Side-chain substitutions in a minibinder against a Tychonema bourrellyi nucleotidyltransferase domain-containing protein

This site poses a problem of mixed chemistry. On a largely helical surface, nonpolar side chains lie among lysines and acidic residues, so a binder must cover hydrophobic groups without stranding charges away from water. All structures and outcomes described here come from computation rather than measurement.

Target sequence: MCEFEHLTSQIINNFGSELVAVLGYGSRINNRKAVDAFSDYDITVVFSDYPNNHFPDLPIYADVTMVFLSEIELTGVELFRLDGHGAYYLYVLAHAVALYGSNPFSNFAARLDTDSVNMSLREQIVAYCWKLQRIVIQPQTNRKWRDIRKYSLRMAQNYYFLVKGICCEVFWDLSYVECVAELCKVLILEDKFASYLIKSAQYPERLEIKEVLEYAALLKAKVAIKDG

Starting 88-residue binder: SALSVNGLSNEEIFDKITEFLMDHFKKKYGVEELDQETRDDVLLLVAAILVSGRNSEELRAALQDVKKDHNIDEEDFQNLLRDLFGDN

This is the structural model for those sequences.
């Protein structure tokens, strides 16, 4: 919490009255069991319209996203997509902690129709497939394996939401392993996907490139829009 | 691939095996609550059991291996099998 307060003070000092809110979320706010050495401080800075001032220099561990209410009013909430988060992000923001101001998003997720949400979930699954394809070619580091299992989990979670509907509380207080167990329990995935997720939870460094790519391709195929 | 045993859903089977194994390890270690590492190990073990046990026969075999590997009491194990498979 202290680091969130520090970052928020820098943002307030720079923008002043231009700010509507500063929102905190992510593992360091909502899912403390999932915090690890690579966890960022997730912040959304909300403006009513585009600010005049430049953004301050913040530490690299501050994962900051800007939201402009004027842009949402112009384009509609169903086109609200930020940096690979998609429409699901509005559900996350509804539960974000207001570090400054008040959280304006408590009712925004209710404005989304089911088709828009489902399209966004499919787009996120495709986006995570691309992330996995790009990361498997990178140097062998602990960060690489952590990101592979994270992206693999996020693909499966988006598929879960597509099948079961969005309920962020299902994963809210769960560890990585608990999330994998929940996904396996409901058997919305074929046995090979479940086996992959179990292996990624236990021994991500033992995953072969072929295993990662097959998982990503097969799960993406399950959400492909078919003529029919 | 969906497992259906004695009318139980896959979720019900998962939860019953999880509760059983959590209780086993609580007794083994003499604690009221398991630490997160042990809980995670149990959850992954149950997930693996369900992946291996795609039907009644395979599930029984996977559970027998777990009984042996973890020195599970015979009476407790038979109660689990009765609860899952409805055997009398």
């Amino acid at each position: 919490m202290c680091e969130f307060e520090h970052l928020t003070s820098q943002i307030i000092n720079n923008f002043g009255s231009e700010l509507v809110a500063v929102l905190g979320y992510g593992s360091r706010i909502n899912n403390r069991k999932a915090v690890d050495a690579f966890s960022d401080y997730d912040i959304t800075v909300v403006f009513s319209d585009y600010p005049n001032n430049h953004f301050p220099d913040l530490p690299i561990y501050a994962d900051v996203t800007m939201v402009f209410l004027s842009e949402i009013e112009l384009t509609g909430v169903e086109l609200f997509r930020l940096d690979g988060h998609g429409a699901y992000y509005l559900y996350v923001l509804a539960h974000a902690v207001a570090l400054y101001g008040s959280n304006p998003f408590s009712n925004f997720a209710a404005r989304l129709d089911t088709d828009s949400v489902n399209m966004s979930l499919r787009e996120q699954i495709v986006a995570y497939c691309w992330k996995l394809q790009r990361i498997v070619i990178q140097p062998q580091t602990n960060r690489k394996w952590r990101d592979i299992r994270k992206y693999s989990l996020r693909m499966a979670q988006n598929y879960y939401f597509l099948v079961k509907g969005i309920c962020c509380e299902v994963f809210w207080d769960l560890s990585y392993v608990e999330c994998v167990a929940e996904l396996c329990k409901v058997l919305i995935l074929e046995d090979k996907f479940a086996s992959y997720l179990i292996k990624s939870a236990q021994y991500p460094e033992r995953l072969e490139i072929k295993e990662v790519l097959e998982y990503a391709a097969l799960l993406k195929a399950k959400v492909a829009i078919k003529d029919g | 691939s969906a497992l259906s045993v004695n009318g139980l859903s896959n979720e019900e089977i998962f939860d019953k095996i999880t509760e059983f194994l959590m209780d086993h390890f609580k007794k083994k270690y003499g604690v009221e609550e398991l630490d997160q590492e042990t809980r995670d190990d149990v959850l992954l073990l149950v997930a693996a059991i369900l992946v291996s046990g795609r039907n009644s026969e395979e599930l029984r075999a996977a559970l027998q291996d777990v009984k042996k590997d973890h020195n599970i009491d015979e009476e407790d194990f038979q109660n689990l099998l009765r609860d899952l498979f409805g055997d009398n």

Each mutant is made from, and compared with, the incumbent, meaning the best design so far.

A47M alters the binder's second helix, where Ala47 touches target Cys184 and Ile198. Given this substitution, the binder is predicted to bind far better, and the mutant becomes the incumbent. Met47 keeps both contacts and adds target Val180 and Ala181, while binder Gln36 gains a hydrogen bond to target Lys33. The long, flexible side chain probably fills a nonpolar hollow that alanine leaves partly empty.

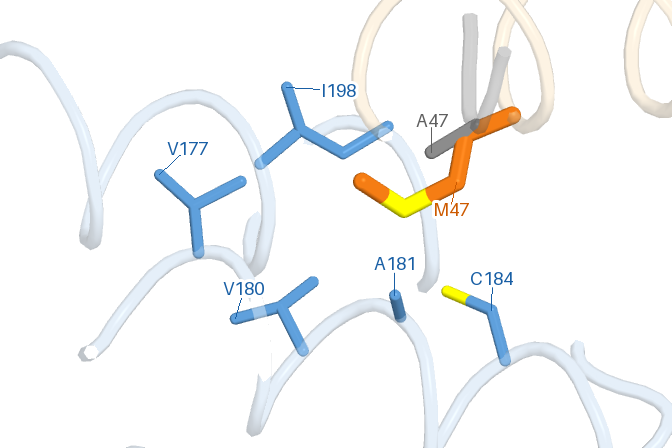
A47M near target Val180, Ala181, Cys184 and Ile198, with the old side chain gray, the new one orange and target residues blue. Each close-up shows one of several predicted models, with close polar atoms joined by dashes; only those that persist from model to model count as bonds in the text.

S1Y + D40M + L43I changes the binder's N-terminus and second helix. Ser1 grazes target Ile188, Asp40 hydrogen-bonds to target Ser175 and touches Val177 near the like-charged Glu178, and Leu43 rests against target Glu178 and Ala181. Grafting these onto the incumbent is predicted to loosen its grip greatly. The mutant cannot be placed reliably on the target, so its contacts offer no explanation.

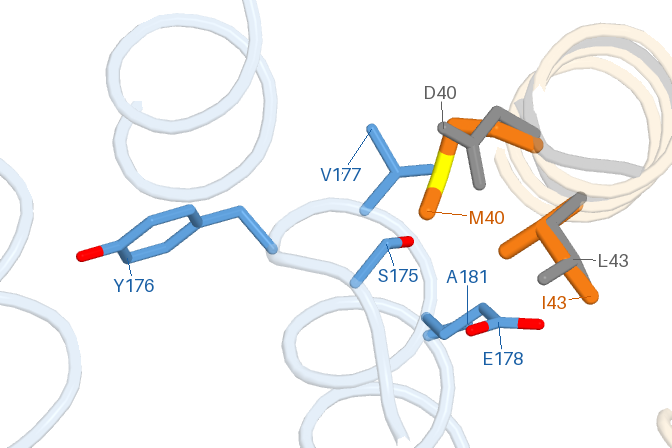
D40M + L43I near target Ser175, Val177, Glu178 and Ala181, overlaid on the earlier design's pose.

Q36R replaces a second-helix glutamine that hydrogen-bonds to target Lys33, Ser175 and Glu178. The mutant is expected to underperform the incumbent in binding. Arg36 only brushes target Arg32, Asp173, Ser175 and Glu178. An amide both donates and accepts hydrogen bonds, whereas arginine's side chain only donates, which probably suits this mixed set of partners less well.

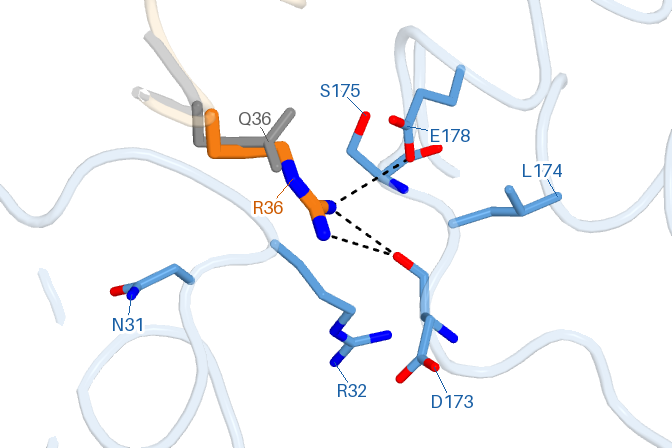
Q36R near target Arg32, Asp173, Ser175 and Glu178, with the old binder overlaid on the new pose.

D40Y puts an aromatic ring in place of the aspartate that meets target Ser175 and Val177. With it, the binder is predicted to bind far worse. Tyr40 still hydrogen-bonds to Ser175 and lies against Val177 and Glu178, but binder Gln36 loses its bonds to target Lys33 and Glu178. The ring's bulk may disturb the neighboring polar network.

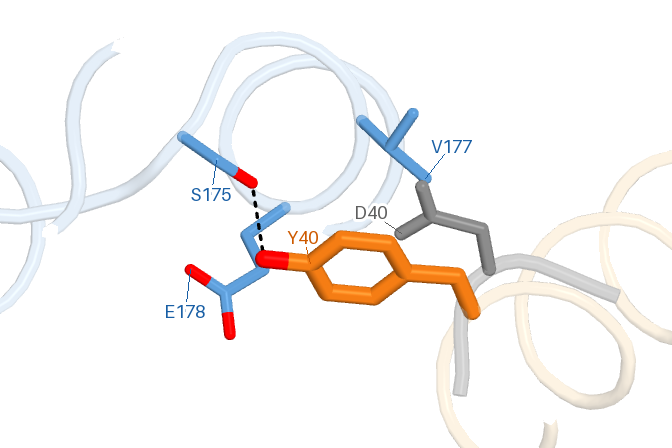
D40Y near target Ser175, Val177 and Glu178.

D40M alone exchanges the same aspartate, with its bond to target Ser175, for a nonpolar chain. The modelled grip loosens sharply. Met40 touches target Val177 and Glu178 without bonding to Ser175, and binder Gln36 loses its bond to target Lys33. Like tyrosine, methionine removes a potential repulsion with Glu178, yet a short polar side chain appears to matter more. This substitution could account for the earlier triple mutant's result.

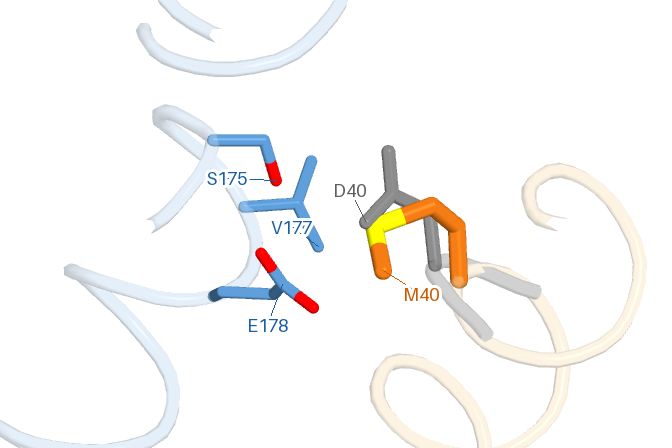
D40M near target Ser175, Val177 and Glu178.

F14G removes a first-helix ring that lies against target Ala181 and Lys185. The mutant is predicted to fall far short of the incumbent. Gly14 has only glancing contact with Lys185, and new contacts from binder Glu11 to target Lys185 and Val186 evidently do not compensate. Lost nonpolar packing is the likely cause, perhaps compounded by glycine's tendency to destabilize helices.

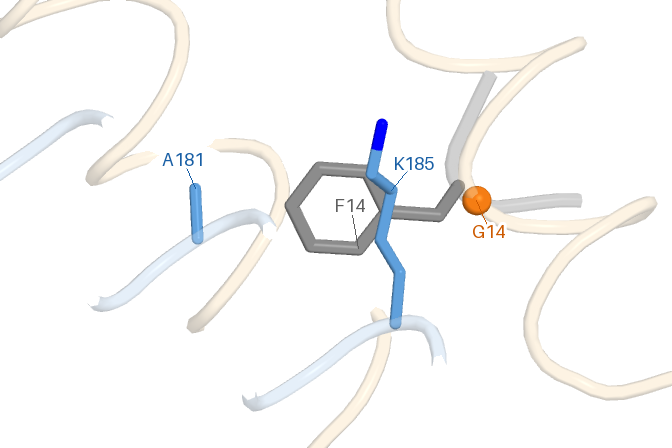
F14G near target Ala181 and Lys185.

E11V replaces a first-helix glutamate that, in the incumbent, forms a salt bridge with target Lys164 and touches Lys185. Given valine, the binder is expected to bind about as well as before, and the substitution is not retained. Val11 keeps the Lys185 contact without the salt bridge, suggesting that this ion pair is dispensable.

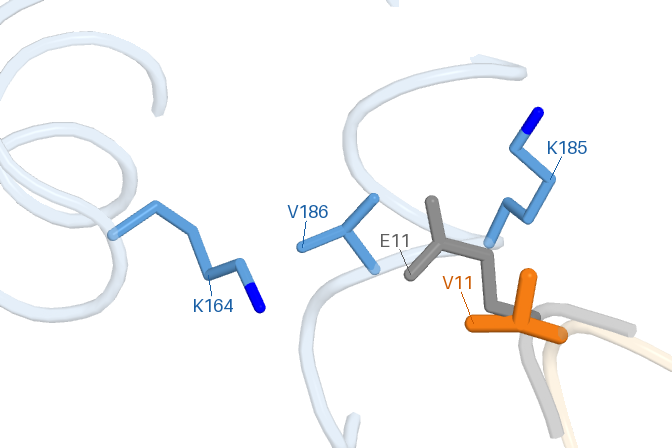
E11V near target Lys164, Lys185 and Val186.

Q36M exchanges the amide that bonds to target Lys33, Ser175 and Glu178 for a thioether. Grafting it onto the incumbent is expected to weaken its hold greatly. Met36 rests against target Arg32 and makes none of those bonds. Together with the arginine result, this suggests that the position depends on glutamine's particular hydrogen bonding.

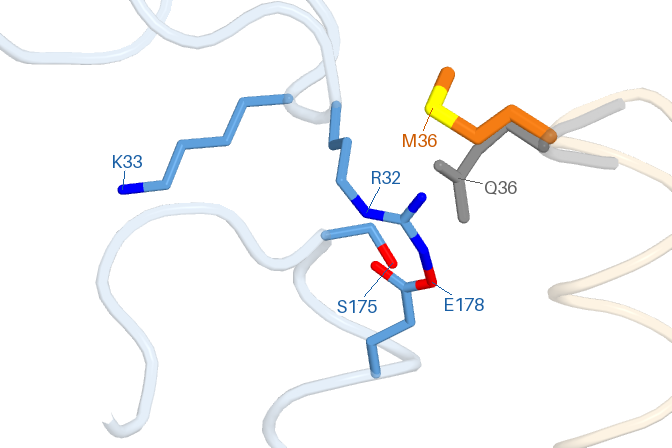
Q36M near target Arg32, Lys33, Ser175 and Glu178.

N10L + D40G + R54Q involves the binder's first and second helices and a loop. Asn10 hydrogen-bonds to the backbone of target Lys185, Asp40 bonds to target Ser175, and Arg54 grazes target Asp191. The mutant is predicted to underperform the incumbent by a wide margin. No dependable bound arrangement emerges. Losing Asp40 is a plausible cause, although the three effects cannot be separated.

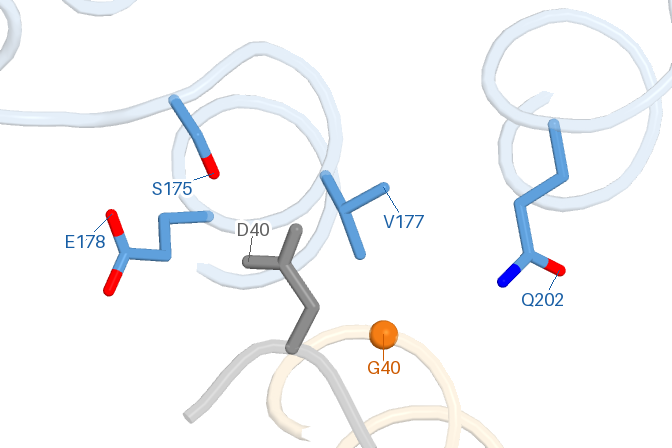
D40G near target Ser175, Val177, Glu178 and Gln202.

E11L places leucine where glutamate pairs with target Lys164 and touches Lys185. So altered, the binder is predicted to bind worse. Leu11 keeps the Lys185 contact, and binder Arg54 gains a salt bridge with target Asp191. Valine also forfeits the Lys164 pairing, without a predicted penalty, so the contacts do not explain the difference.

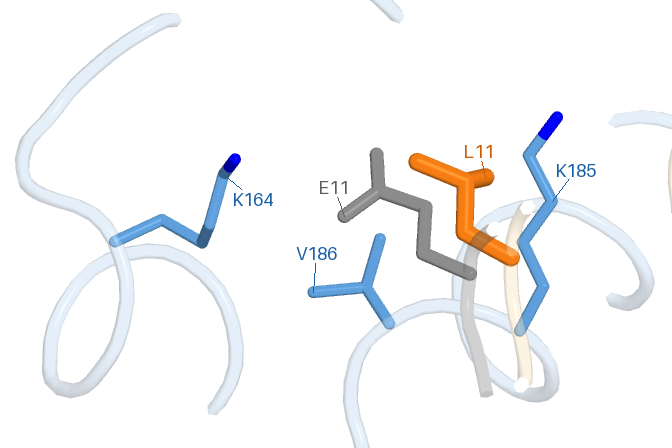
E11L near target Lys164, Lys185 and Val186.

N10W + D40L + L44E replaces the binder residues that bond to the target's Lys185 backbone and Ser175, along with second-helix Leu44, which touches target Val177 and Gln202. The computed grip becomes far looser, and the mutant's placement is uncertain. Glu44 would bring a charge against nonpolar Val177, while Leu40 cannot bond to Ser175, but neither effect is isolated.

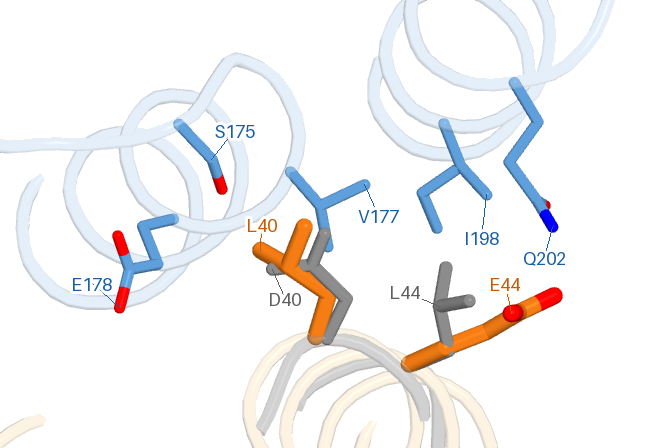
D40L + L44E near target Ser175, Val177, Ile198 and Gln202, overlaid on the earlier design's pose.

N10L + D40G + L43T alters the same two hydrogen-bonding residues, plus the leucine resting against target Glu178 and Ala181. The mutant is expected to trail the incumbent by far, and the model settles on no trustworthy complex. Threonine offers less nonpolar surface than leucine, but the accompanying loss of Asp40 prevents a separate judgment of position 43.

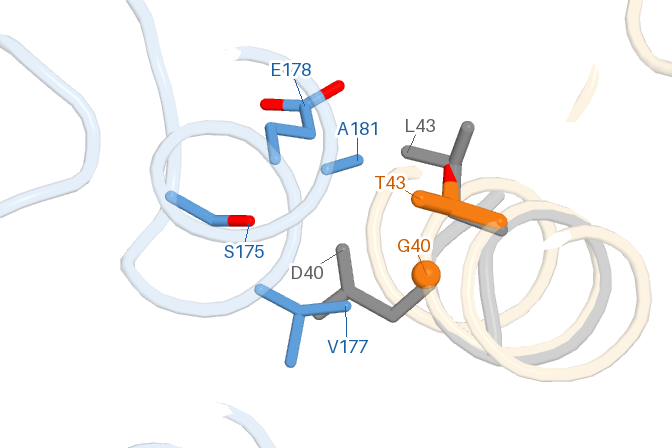
D40G + L43T near target Ser175, Val177, Glu178 and Ala181, overlaid on the earlier design's pose.

A2S + E11Q + F14Y makes three conservative substitutions. Binder Ala2, in the N-terminal loop, touches target Ile188, Glu11 pairs with target Lys164, and Phe14 covers target Ala181 and Lys185. Given all three, the binder is expected to bind worse. Ser2 has no persistent contact, Gln11 keeps only Lys185, and Tyr14 retains both partners. The lost Ile188 contact or the added ring hydroxyl may be responsible.

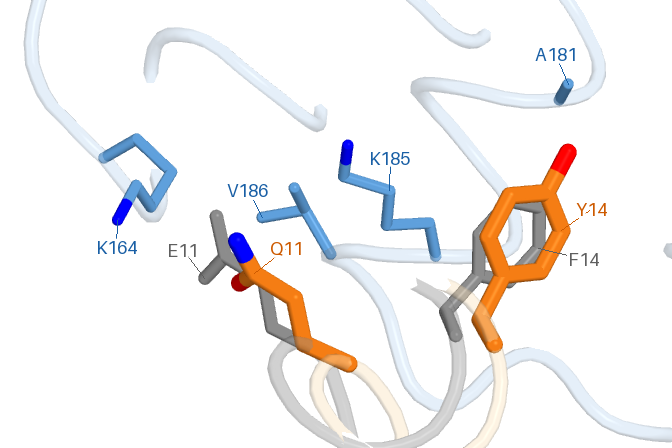
E11Q + F14Y near target Lys164, Ala181, Lys185 and Val186.

N10R + M47A + V51A changes the asparagine bonded to the target's Lys185 backbone, the methionine in the hollow, and second-helix Val51, which touches target Asp191. Grafting them on is predicted to loosen the grip greatly. Arg10 bonds to the backbone of target Cys184, Lys185 and Leu187, but Ala47 touches only Cys184, Ala51 skims the surface, and binder Asp40 loses its bond to target Ser175. Because A47M alone is so favorable, its reversal probably explains much of the decline.

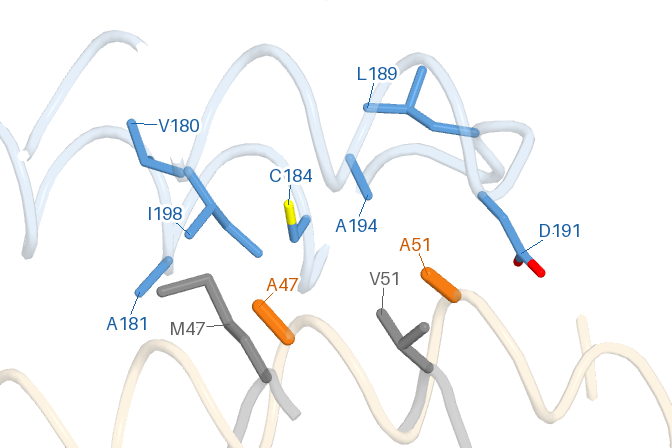
M47A + V51A near target Val180, Ala181, Cys184, Asp191 and Ile198.

M47F puts a ring where methionine contacts target Val180, Ala181, Cys184 and Ile198. The mutant is predicted to underperform the incumbent heavily. Phe47 touches the same residues, so contacts alone give no explanation. A rigid ring may fit poorly in a hollow that alanine underfills and flexible methionine can conform to.

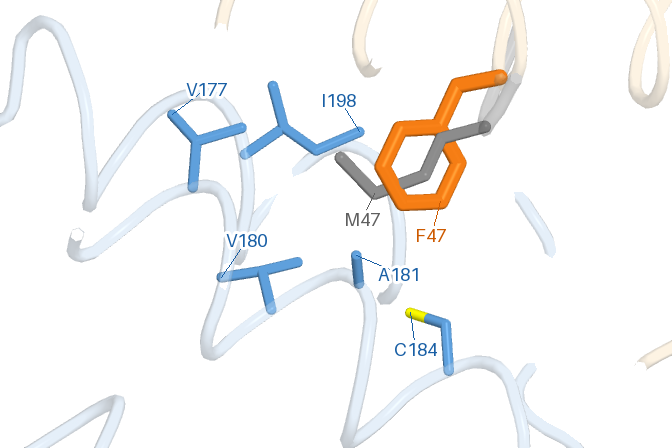
M47F near target Val180, Ala181, Cys184 and Ile198.

R39A truncates a second-helix arginine that forms a salt bridge with target Glu178 while lying near the like-charged Lys33. With alanine, the binder is predicted to bind about as well as before, and the incumbent stands. Ala39 makes no lasting target contact. The attraction and repulsion it removes may roughly cancel.

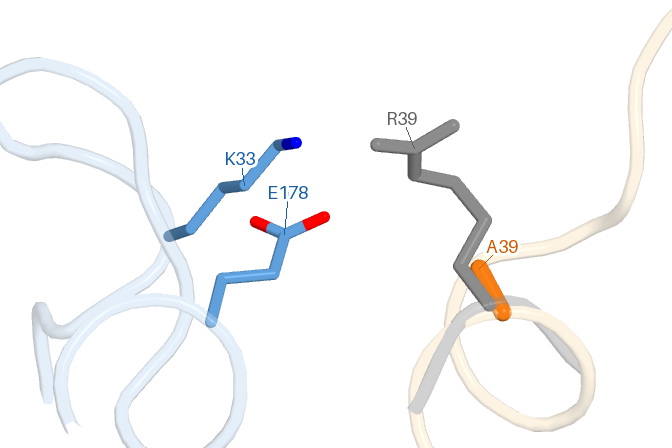
R39A near target Lys33 and Glu178.

S4R + N10H + V51L replaces binder Ser4, a loop residue without persistent target contact, Asn10, bonded to the target's Lys185 backbone, and Val51, against target Asp191. Grafting these onto the incumbent improves its predicted grip, and all three are carried forward. His10 keeps the backbone bond and also lies against target Lys185 and Leu187, Leu51 still touches Asp191, and Arg4 finds no regular partner. Added packing by histidine is a plausible contributor, but no substitution is isolated.

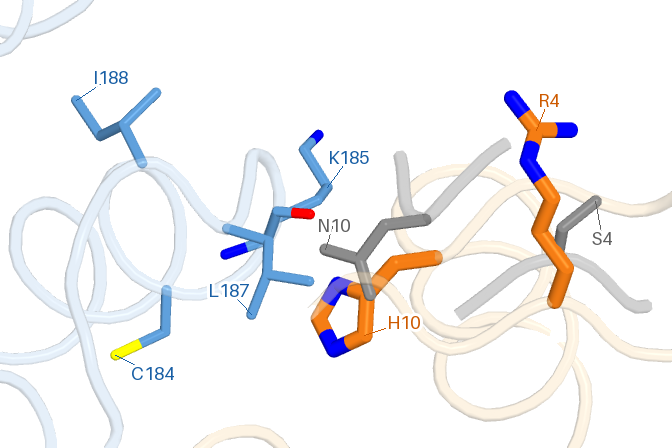
S4R + N10H near target Cys184, Lys185, Leu187 and Ile188.

D41L replaces a second-helix aspartate that has no sustained contact with the target. The mutant is expected to outperform the incumbent, and it takes its place. Leu41 also stays clear of the target, although binder Gln36 now nestles against target Ser175. The benefit is presumably indirect: leucine favors helices more than aspartate does and may steady the one bearing Gln36, Asp40 and Met47.

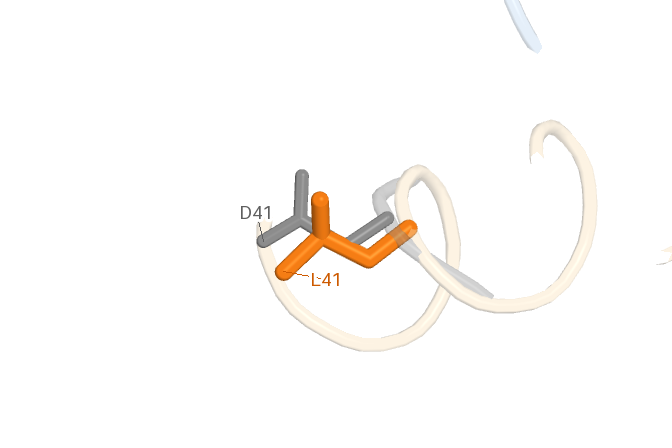
D41L, with no target residue close enough to be drawn.

The best design overall carries S4R + N10H + D41L + A47M + V51L. Its interface is modelled with confidence, and it is predicted to bind far better than the starting binder.

Final binder sequence: SALRVNGLSHEEIFDKITEFLMDHFKKKYGVEELDQETRDLVLLLVMAILLSGRNSEELRAALQDVKKDHNIDEEDFQNLLRDLFGDN

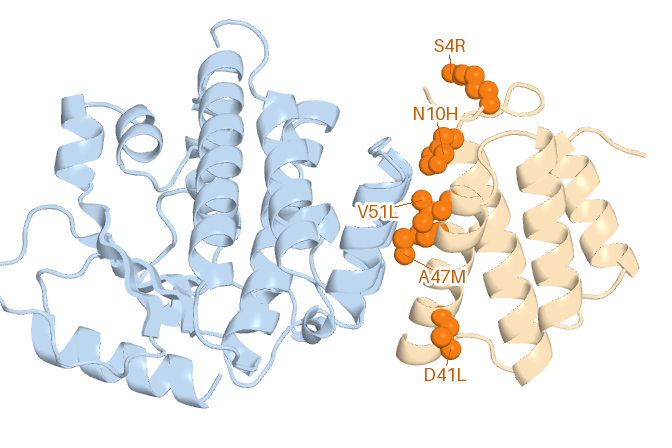
The final complex, with the target pale blue, the binder pale orange and side chains that differ from the start as orange spheres.

Against this target, the predictions favor a well-fitted nonpolar center with specific polar contacts beside it. In the center, binder position 47 calls for methionine, rather than alanine or phenylalanine, against target Val180, Ala181, Cys184 and Ile198, and Phe14 should keep its ring over target Ala181 and Lys185. Binder Leu43 and Leu44 extend this packing, although neither is tested alone. On the polar side, the predictions favor Gln36 for bonding to target Lys33, Ser175 and Glu178, and the short Asp40 at target Ser175 despite the nearby negative charge. Larger or nonpolar replacements at these two positions are best avoided.

The salt bridges from binder Glu11 and Arg39 each appear dispensable, though leucine at position 11 is disfavored, and the one from binder Asp15 to target Lys185 is untested. Arg4, His10 and Leu51 are favored only as a set. Leucine is preferred over aspartate at position 41, where it may support the binding helix without touching the target.